Researcher: The target is a UPF0149 family protein from a Gammaproteobacteria bacterium: MSENDLSSLALLASLSLHESELHGLVSGMIVRTPNGDEEAIARLVDRMRPGLCDRHALEQFSKVVFDDLIDPDCAYRLLLPTDEEELSSRVTGLRLWLLGFLEAVRPLAERKLSGPQADFFHEFHADLEQVADMEDVDDSDEDDLEEIEEALSSILEFLRIGVLNMFEIVKDEDI

The starting design is a 63-residue minibinder: RLERRLRAFIRFKELVRERGVEDEEEARRVAEEVGREEGDERIRRFLLAAARYEMRRRRRERR

Here is the predicted structure of the unmutated complex.
Amino acid sequence: MSENDLSSLALLASLSLHESELHGLVSGMIVRTPNGDEEAIARLVDRMRPGLCDRHALEQFSKVVFDDLIDPDCAYRLLLPTDEEELSSRVTGLRLWLLGFLEAVRPLAERKLSGPQADFFHEFHADLEQVADMEDVDDSDEDDLEEIEEALSSILEFLRIGVLNMFEIVKDEDI
Amino acid sequence: RLERRLRAFIRFKELVRERGVEDEEEARRVAEEVGREEGDERIRRFLLAAARYEMRRRRRERR
């Protein structure tokens, strides 16, 4: 599924929520509720953002995100402003994605999990919090925007892998 | 701490690319190698996950 399709569905789902925040929320709700269908996921998102989403479009959006997460060829990617957009917009999108994702998985993070796979979850959750706490990057005195873009690309791949693996862990644990 | 994990992840990707790694078992060996260099169990765990998904990503390209 292309990013343009998800962006279109996000706009139909909400005029108030940034697409990256919605994607983070939905991604986190799916991870938190691995046996839920798109209706259950949409209900959870609607409870967190009451009155801000069209329910039917939110369900469609949630189904596409879920299909990407289970895709055997790993189609899942964080929905952010495209690389044609300014770096500052992409960083803002990442922070909003993290806001939504972290809020969605908070109840899971508060549970006492054990075992080696639980260790991955808690370590990755701490990584997410560190990314969310990173200082903004201003362009004023930086000499190499390409270096900053490469760092962002690496962070995005790091997060993508973490989300995919976290989803598998939660499915296996039957939480 | 995140900076160390990111640098290790970048190094993992570079080694996989340089060595022409094409299967998960070899990718796992690269992940173990980088994890030993860093002496950090958290880095090792993440890189093993990365090894799995790196091979799935390559299959997506239908090579």

Where do they meet?

Modeller: All structures and binding outcomes here are computed, not measured. The binder's first and third helices lie against a mostly helical site. The target offers hydrophobic Phe120, Phe158 and Ile161, acidic Glu123, Asp127 and Glu157, and a loop bearing Asp73, Cys74 and Arg77. Residues numbered above 63 are always the target's.

Researcher: The first round changes Leu2 to Lys and Arg60 to Gln. Beneficial, detrimental or neutral?

Modeller: Strongly detrimental, by prediction. Leu2 originally rests against target Asp127, Gln130, Val131 and Phe158, and Arg60 against Asp73 and Ala75. The variant has no reliable placement, so its contacts are unknown. A charge may suit Leu2's partly hydrophobic niche poorly, but the mutations cannot be separated. The starting design stays.

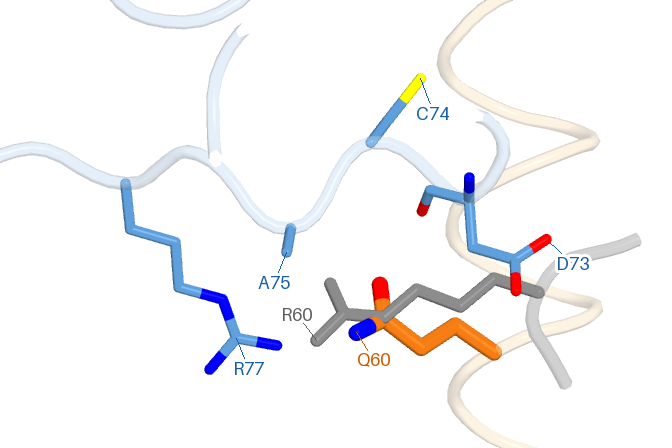
Arg60 to Gln near Asp73, Cys74, Ala75 and Arg77, with the old side chain gray, the new one orange and target residues blue. These views use one predicted model apiece and draw its polar contacts as dashes; the text goes by what most predictions agree on, which may be fewer bonds.

Researcher: Do Arg1 to Ser and Glu54 to Leu make the binder stickier?

Modeller: Yes, it is predicted to be stickier, and becomes the best design so far. Position 1 only grazes target Gln130 either way. Glu54, in the third helix, has no lasting contact, whereas Leu reaches target Ile161. That hydrophobic contact may help, though neither mutation is tested alone.

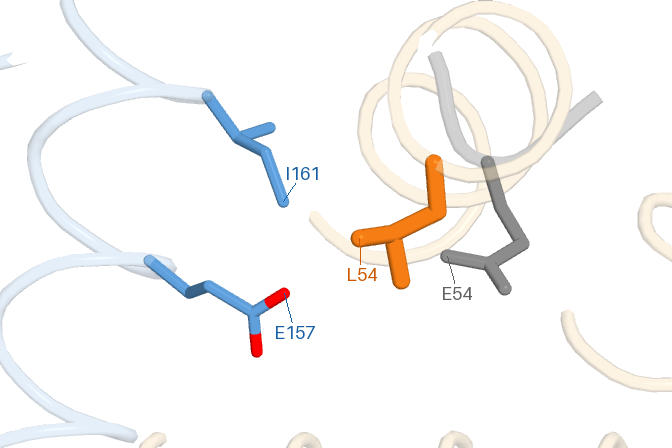
Glu54 to Leu beside target Glu157 and Ile161.

Researcher: With Arg42 to Val, Arg52 to Lys and Arg57 to Glu, is affinity likely to rise or fall?

Modeller: It is predicted to rise, and all three carry forward. Arg57 sits near the target's positive Arg77 and Arg160; Glu forms salt bridges with both, despite neighbouring Glu157. Lys52 adds a bridge to Glu168. Val42 gives up Arg's bridge to Glu123 but lies against Asp119, Phe120 and Glu123. Turning repulsion into attraction at 57 is an appealing explanation, but the credit is shared.

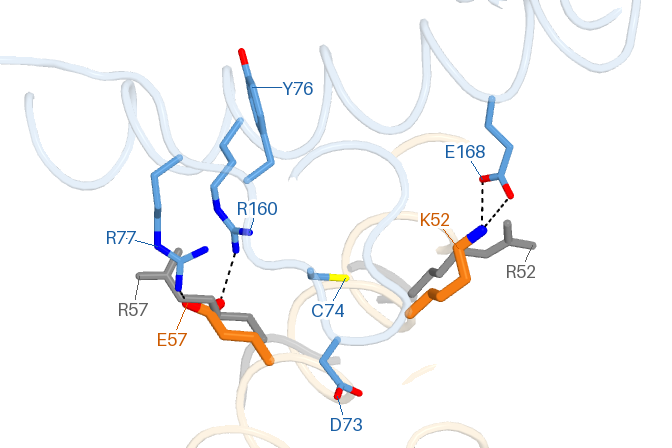
Arg57 to Glu and Arg52 to Lys, with target Arg77, Arg160 and Glu168.

Researcher: Would Leu2 to Arg, Arg45 to Phe, Phe46 to Ile and Ala49 to Asp loosen its grip?

Modeller: Yes, the predicted grip loosens greatly, with no dependable pose, so none is kept. Beforehand, Arg45 touches target Pro116, Phe46 meets Phe120, Phe158 and Ile161, and Ala49 sits against Asn165. Charging positions 2 and 49 or reshaping the hydrophobic centre could each be responsible.

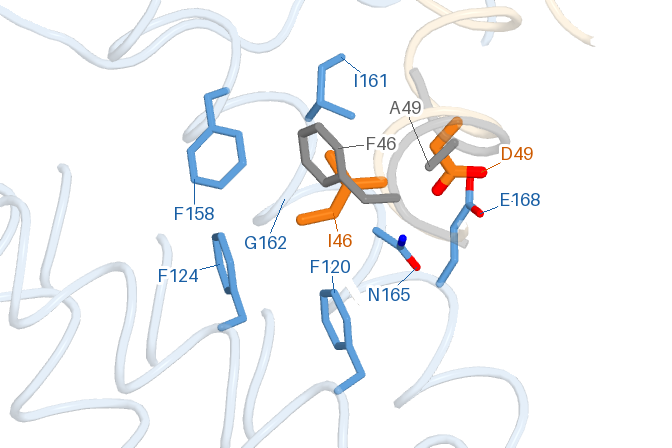
Phe46 to Ile and Ala49 to Asp, with target Phe120, Phe158, Ile161 and Asn165.

Researcher: Do Arg5 to His and Arg45 to Leu give a poorer binder than the best design so far?

Modeller: No, a better one is predicted, and both are kept. In the first helix, His5 replaces Arg's salt bridges to target Glu123 and Asp127 with hydrogen bonds, still touching Phe158. Leu45 keeps the Pro116 contact. Shorter side chains may fit these places more neatly, although the contacts show no obvious gain.

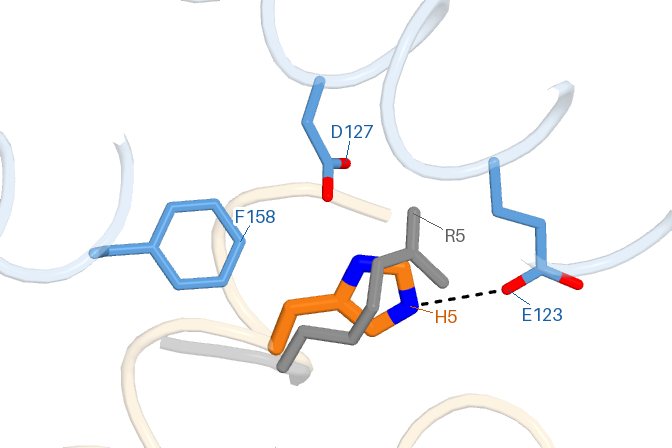
Arg5 to His among target Glu123, Asp127 and Phe158.

Researcher: How would you label His5 to Trp, Lys13 to Tyr and Val42 to Lys?

Modeller: Highly detrimental in the prediction, so they are dropped. Trp5 reaches target Phe120 but loses the hydrogen bond to Glu123. Tyr13 forfeits Lys's bonds to Ser154 and Glu157. Lys42 bridges to Glu123 but leaves Phe120. Binder Leu2 also loses Gln130, so perhaps the bulky Trp displaces the first helix.

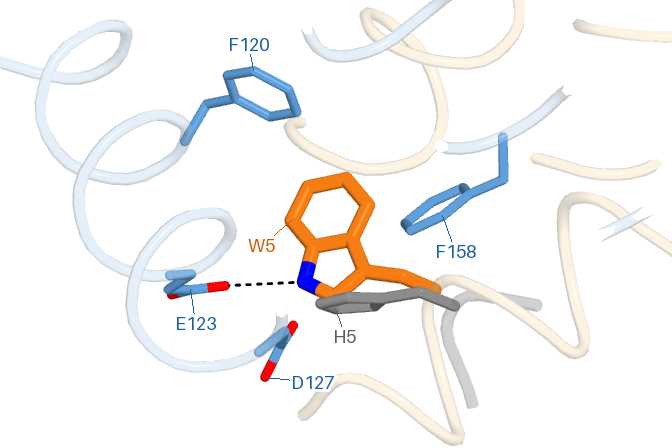
His5 to Trp, with target Phe120, Glu123, Asp127 and Phe158.

Researcher: Is it stickier with Phe9 to Met, Ala49 to Gly and Arg60 to Gln?

Modeller: No, it is modelled as far less sticky, and is set aside. Phe9 covers target Glu157, Phe158 and Ile161; Met trades Ile161 for Ser154. Gly49 hardly reaches Asn165, Gln60 loses Ala75, and His5's hydrogen bonds disappear. Losing the ring may weaken central packing, while glycine tends to destabilise helices.

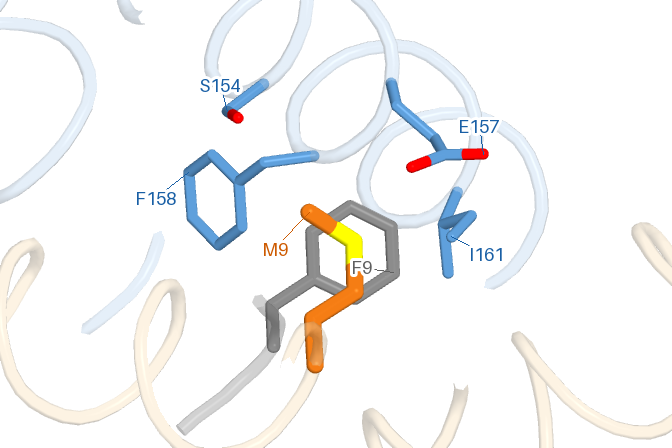
Phe9 to Met, with target Ser154, Glu157, Phe158 and Ile161.

Researcher: Would Phe9 to Lys and Glu41 to Val gain or lose affinity?

Modeller: A large loss is expected, and neither is kept. No convincing complex emerges. Glu41 only brushes target Pro116, so the likelier cause is replacing the ring beside Phe158 and Ile161 with a charge, even with Glu157 available as a partner.

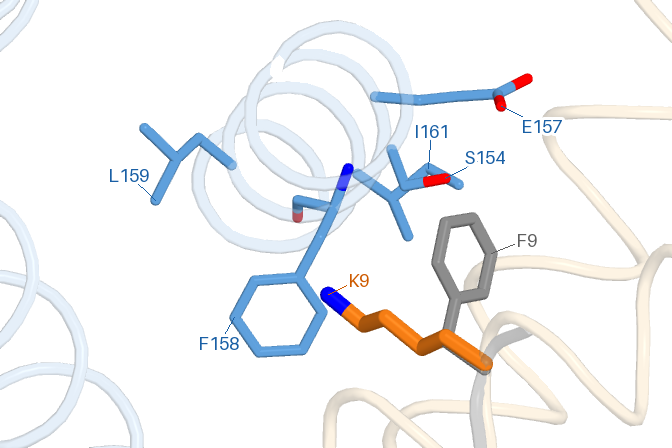
Phe9 to Lys, laid onto the earlier design's pose, with target Glu157, Phe158 and Ile161.

Researcher: Does the grip slacken with Leu2 to Ile and Lys13 to Asn?

Modeller: No, the predicted grip is about the same, and the best design so far stands. Ile2, similarly hydrophobic, keeps all of Leu's contacts, including backbone hydrogen bonds to target Asp127 and Gln130. Asn13 loses the bonds to Ser154 and Glu157, suggesting they are dispensable.

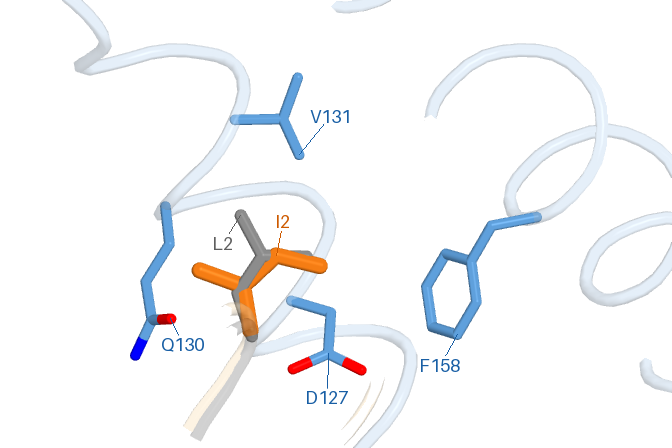
Leu2 to Ile, with target Asp127, Gln130, Val131 and Phe158.

Researcher: Is the binder poorer with Lys13 to Arg, Arg17 to Ala, Phe46 to Leu and Arg60 to Ala?

Modeller: No, it is predicted to bind better, and all four carry forward. Leu46 retains target Phe120 and Phe158 but releases Ile161, which binder Tyr53 now touches, while Leu45 gains Phe120. Ala60 keeps Asp73 and loses Ala75. Arg13 only skims Ser154 and Glu157, and position 17 has no stable contact either way. The third helix may settle better around the smaller Leu, but no mutation is isolated.

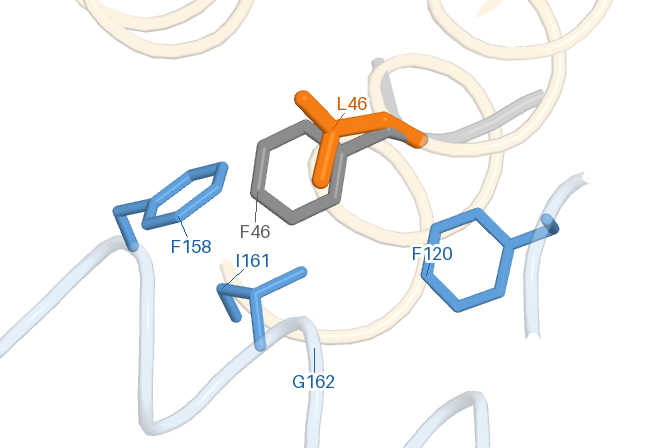
Phe46 to Leu, with target Phe120, Phe158 and Ile161.

Researcher: What is the verdict on Leu45 to Tyr and Tyr53 to Leu?

Modeller: The prediction is severely detrimental, so both are discarded. Tyr45 leaves target Pro116, reaches Ile169 and hydrogen-bonds to Gln117. Leu53 still touches Cys74, Ile161 and Leu164, but has no hydroxyl to bond with Leu164's backbone. Extra bulk at 45 or the missing ring at 53 could be the cost; the contacts do not settle it.

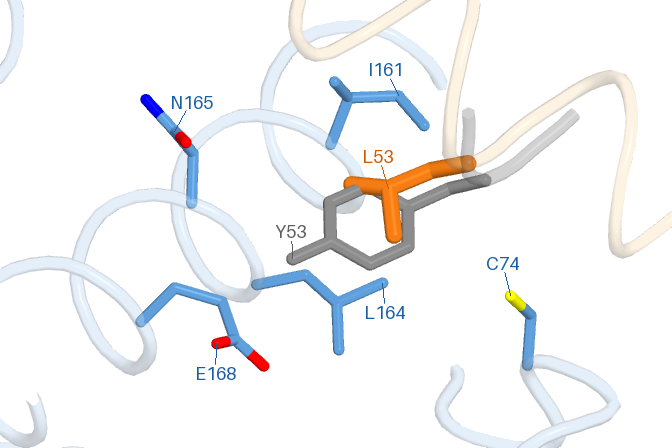
Tyr53 to Leu, with target Cys74, Ile161 and Leu164.

Researcher: Do Leu2 to Lys and Arg13 to Ala add stickiness?

Modeller: No, predicted stickiness falls, and they are not kept. Lys2 preserves the backbone hydrogen bonds but loses target Phe158. Ala13 gives up only glancing contacts, and Asn is tolerated there earlier, so the lost hydrophobic contact at 2 is the more plausible cause.

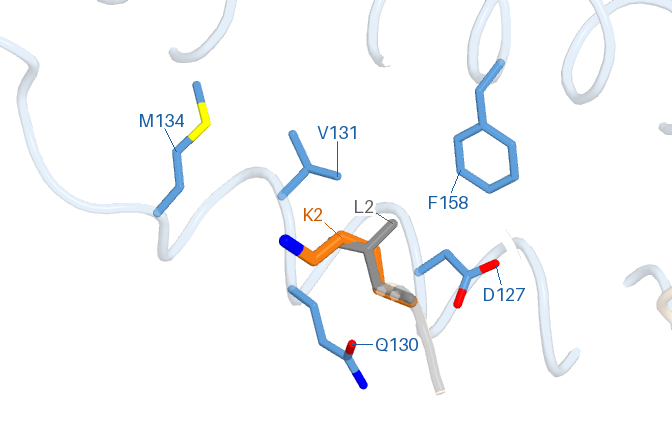
Leu2 to Lys, with target Asp127, Gln130, Val131 and Phe158.

Researcher: Which way does affinity go with Glu41 to Ile, Val42 to His and Ala60 to Thr?

Modeller: Sharply down, in the model, so none is retained. Ile41 loses target Pro116, His42 swaps Asp119 for Phe124, and Thr60 adds a hydrogen bond to Asp73. Binder Leu2 and His5 each lose a hydrogen bond, hinting that the larger residue at 42 disturbs the neighbouring helix.

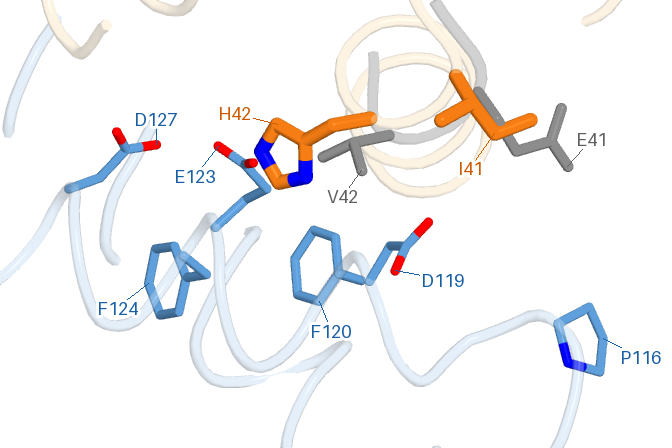
Val42 to His and Glu41 to Ile, with target Pro116, Asp119, Phe120, Glu123 and Phe124.

Researcher: Would Glu3 to Arg and Val42 to Thr weaken its hold?

Modeller: No, the modelled hold is much the same, and they are not adopted. Position 3 has no persistent target contact with either charge. Thr42 loses Asp119, keeps Phe120 and Glu123, and hydrogen-bonds to the latter. Its Val-like shape probably preserves the fit.

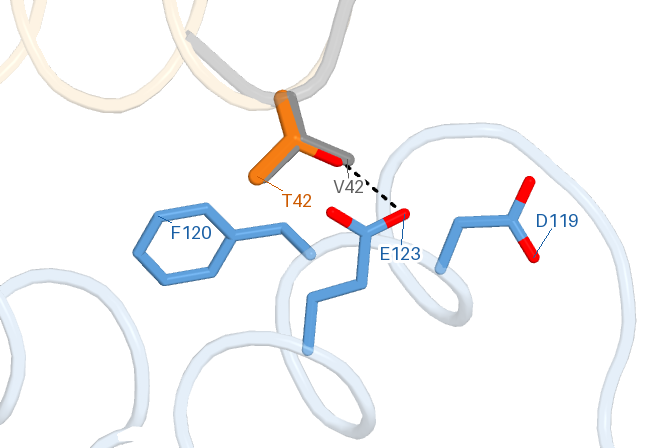
Val42 to Thr, with target Asp119, Phe120 and Glu123.

Researcher: Do Ser1 to Asn and Arg13 to Ile make a poorer binder?

Modeller: No, an equivalent one is predicted, leaving the best design so far unchanged. Asn1, like Ser, merely brushes target Asp127 and Gln130, and Ile13 loses Arg's faint contacts. Both positions appear peripheral.

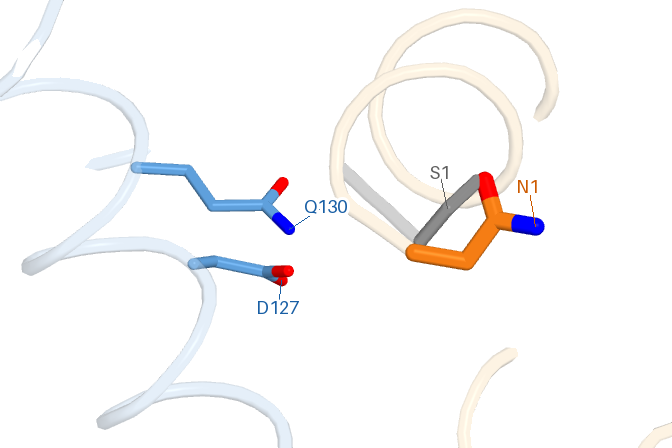
Ser1 to Asn beside target Asp127 and Gln130.

Researcher: Are Leu45 to Ser and Leu54 to Glu beneficial, detrimental or neutral?

Modeller: Neutral, by prediction, and not carried forward. Ser45 loses target Pro116 and Gln117, keeps Phe120 and hydrogen-bonds to Asn165. Glu54 leaves Ile161 for the like-charged Glu157, and binder Tyr53 loses its bond to Leu164. The contacts do not explain why this costs so little, but neither leucine nor that bond seems essential here.

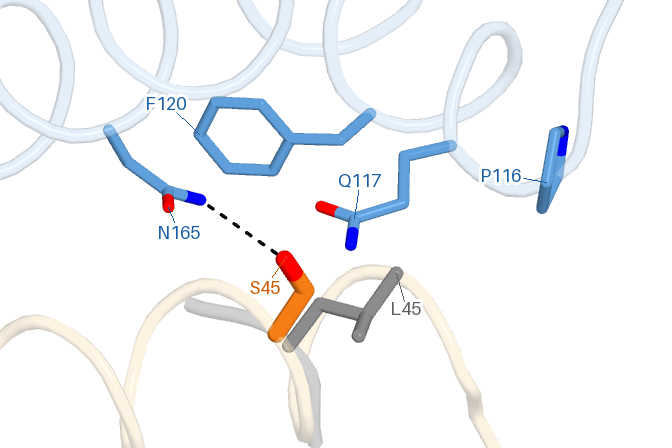
Leu45 to Ser, with target Pro116, Gln117, Phe120 and Asn165.

Researcher: Which design is best overall?

Modeller: The one from round ten, predicted to bind far better than the start, with a confidently modelled interface: SLERHLRAFIRFRELVAERGVEDEEEARRVAEEVGREEGDEVIRLLLLAAAKYLMRERRAERR

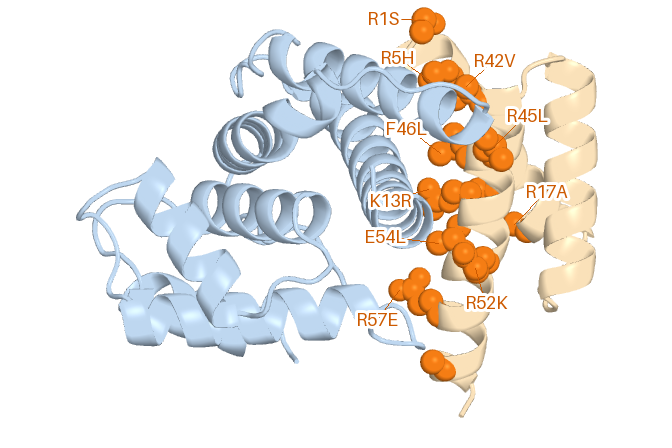
The final complex, target pale blue and binder pale orange, with side chains that differ from the start as orange spheres.

Researcher: What does this target want from a binder?

Modeller: The predictions favor hydrophobic cover over target Phe120, Phe158 and Ile161, supplied by Leu or Ile at binder position 2, Leu6, Phe9, Leu46 and Tyr53. Around it they favor His5 bonding to Glu123 and Asp127, compact Val or Thr at 42, Ala at 49 and 60, and Glu57 paired with Arg77 and Arg160. Positions 1, 3 and 13 appear forgiving, as do Ser at 45 and Glu at 54 when paired.

Since mutations come in groups, individual preferences remain inferences. With that caveat, the predictions favor avoiding positive charge at 2 and 9, large rings at 5, 42 and 45, Gly or Asp at 49, and loss of the aromatic rings at 9 and 53.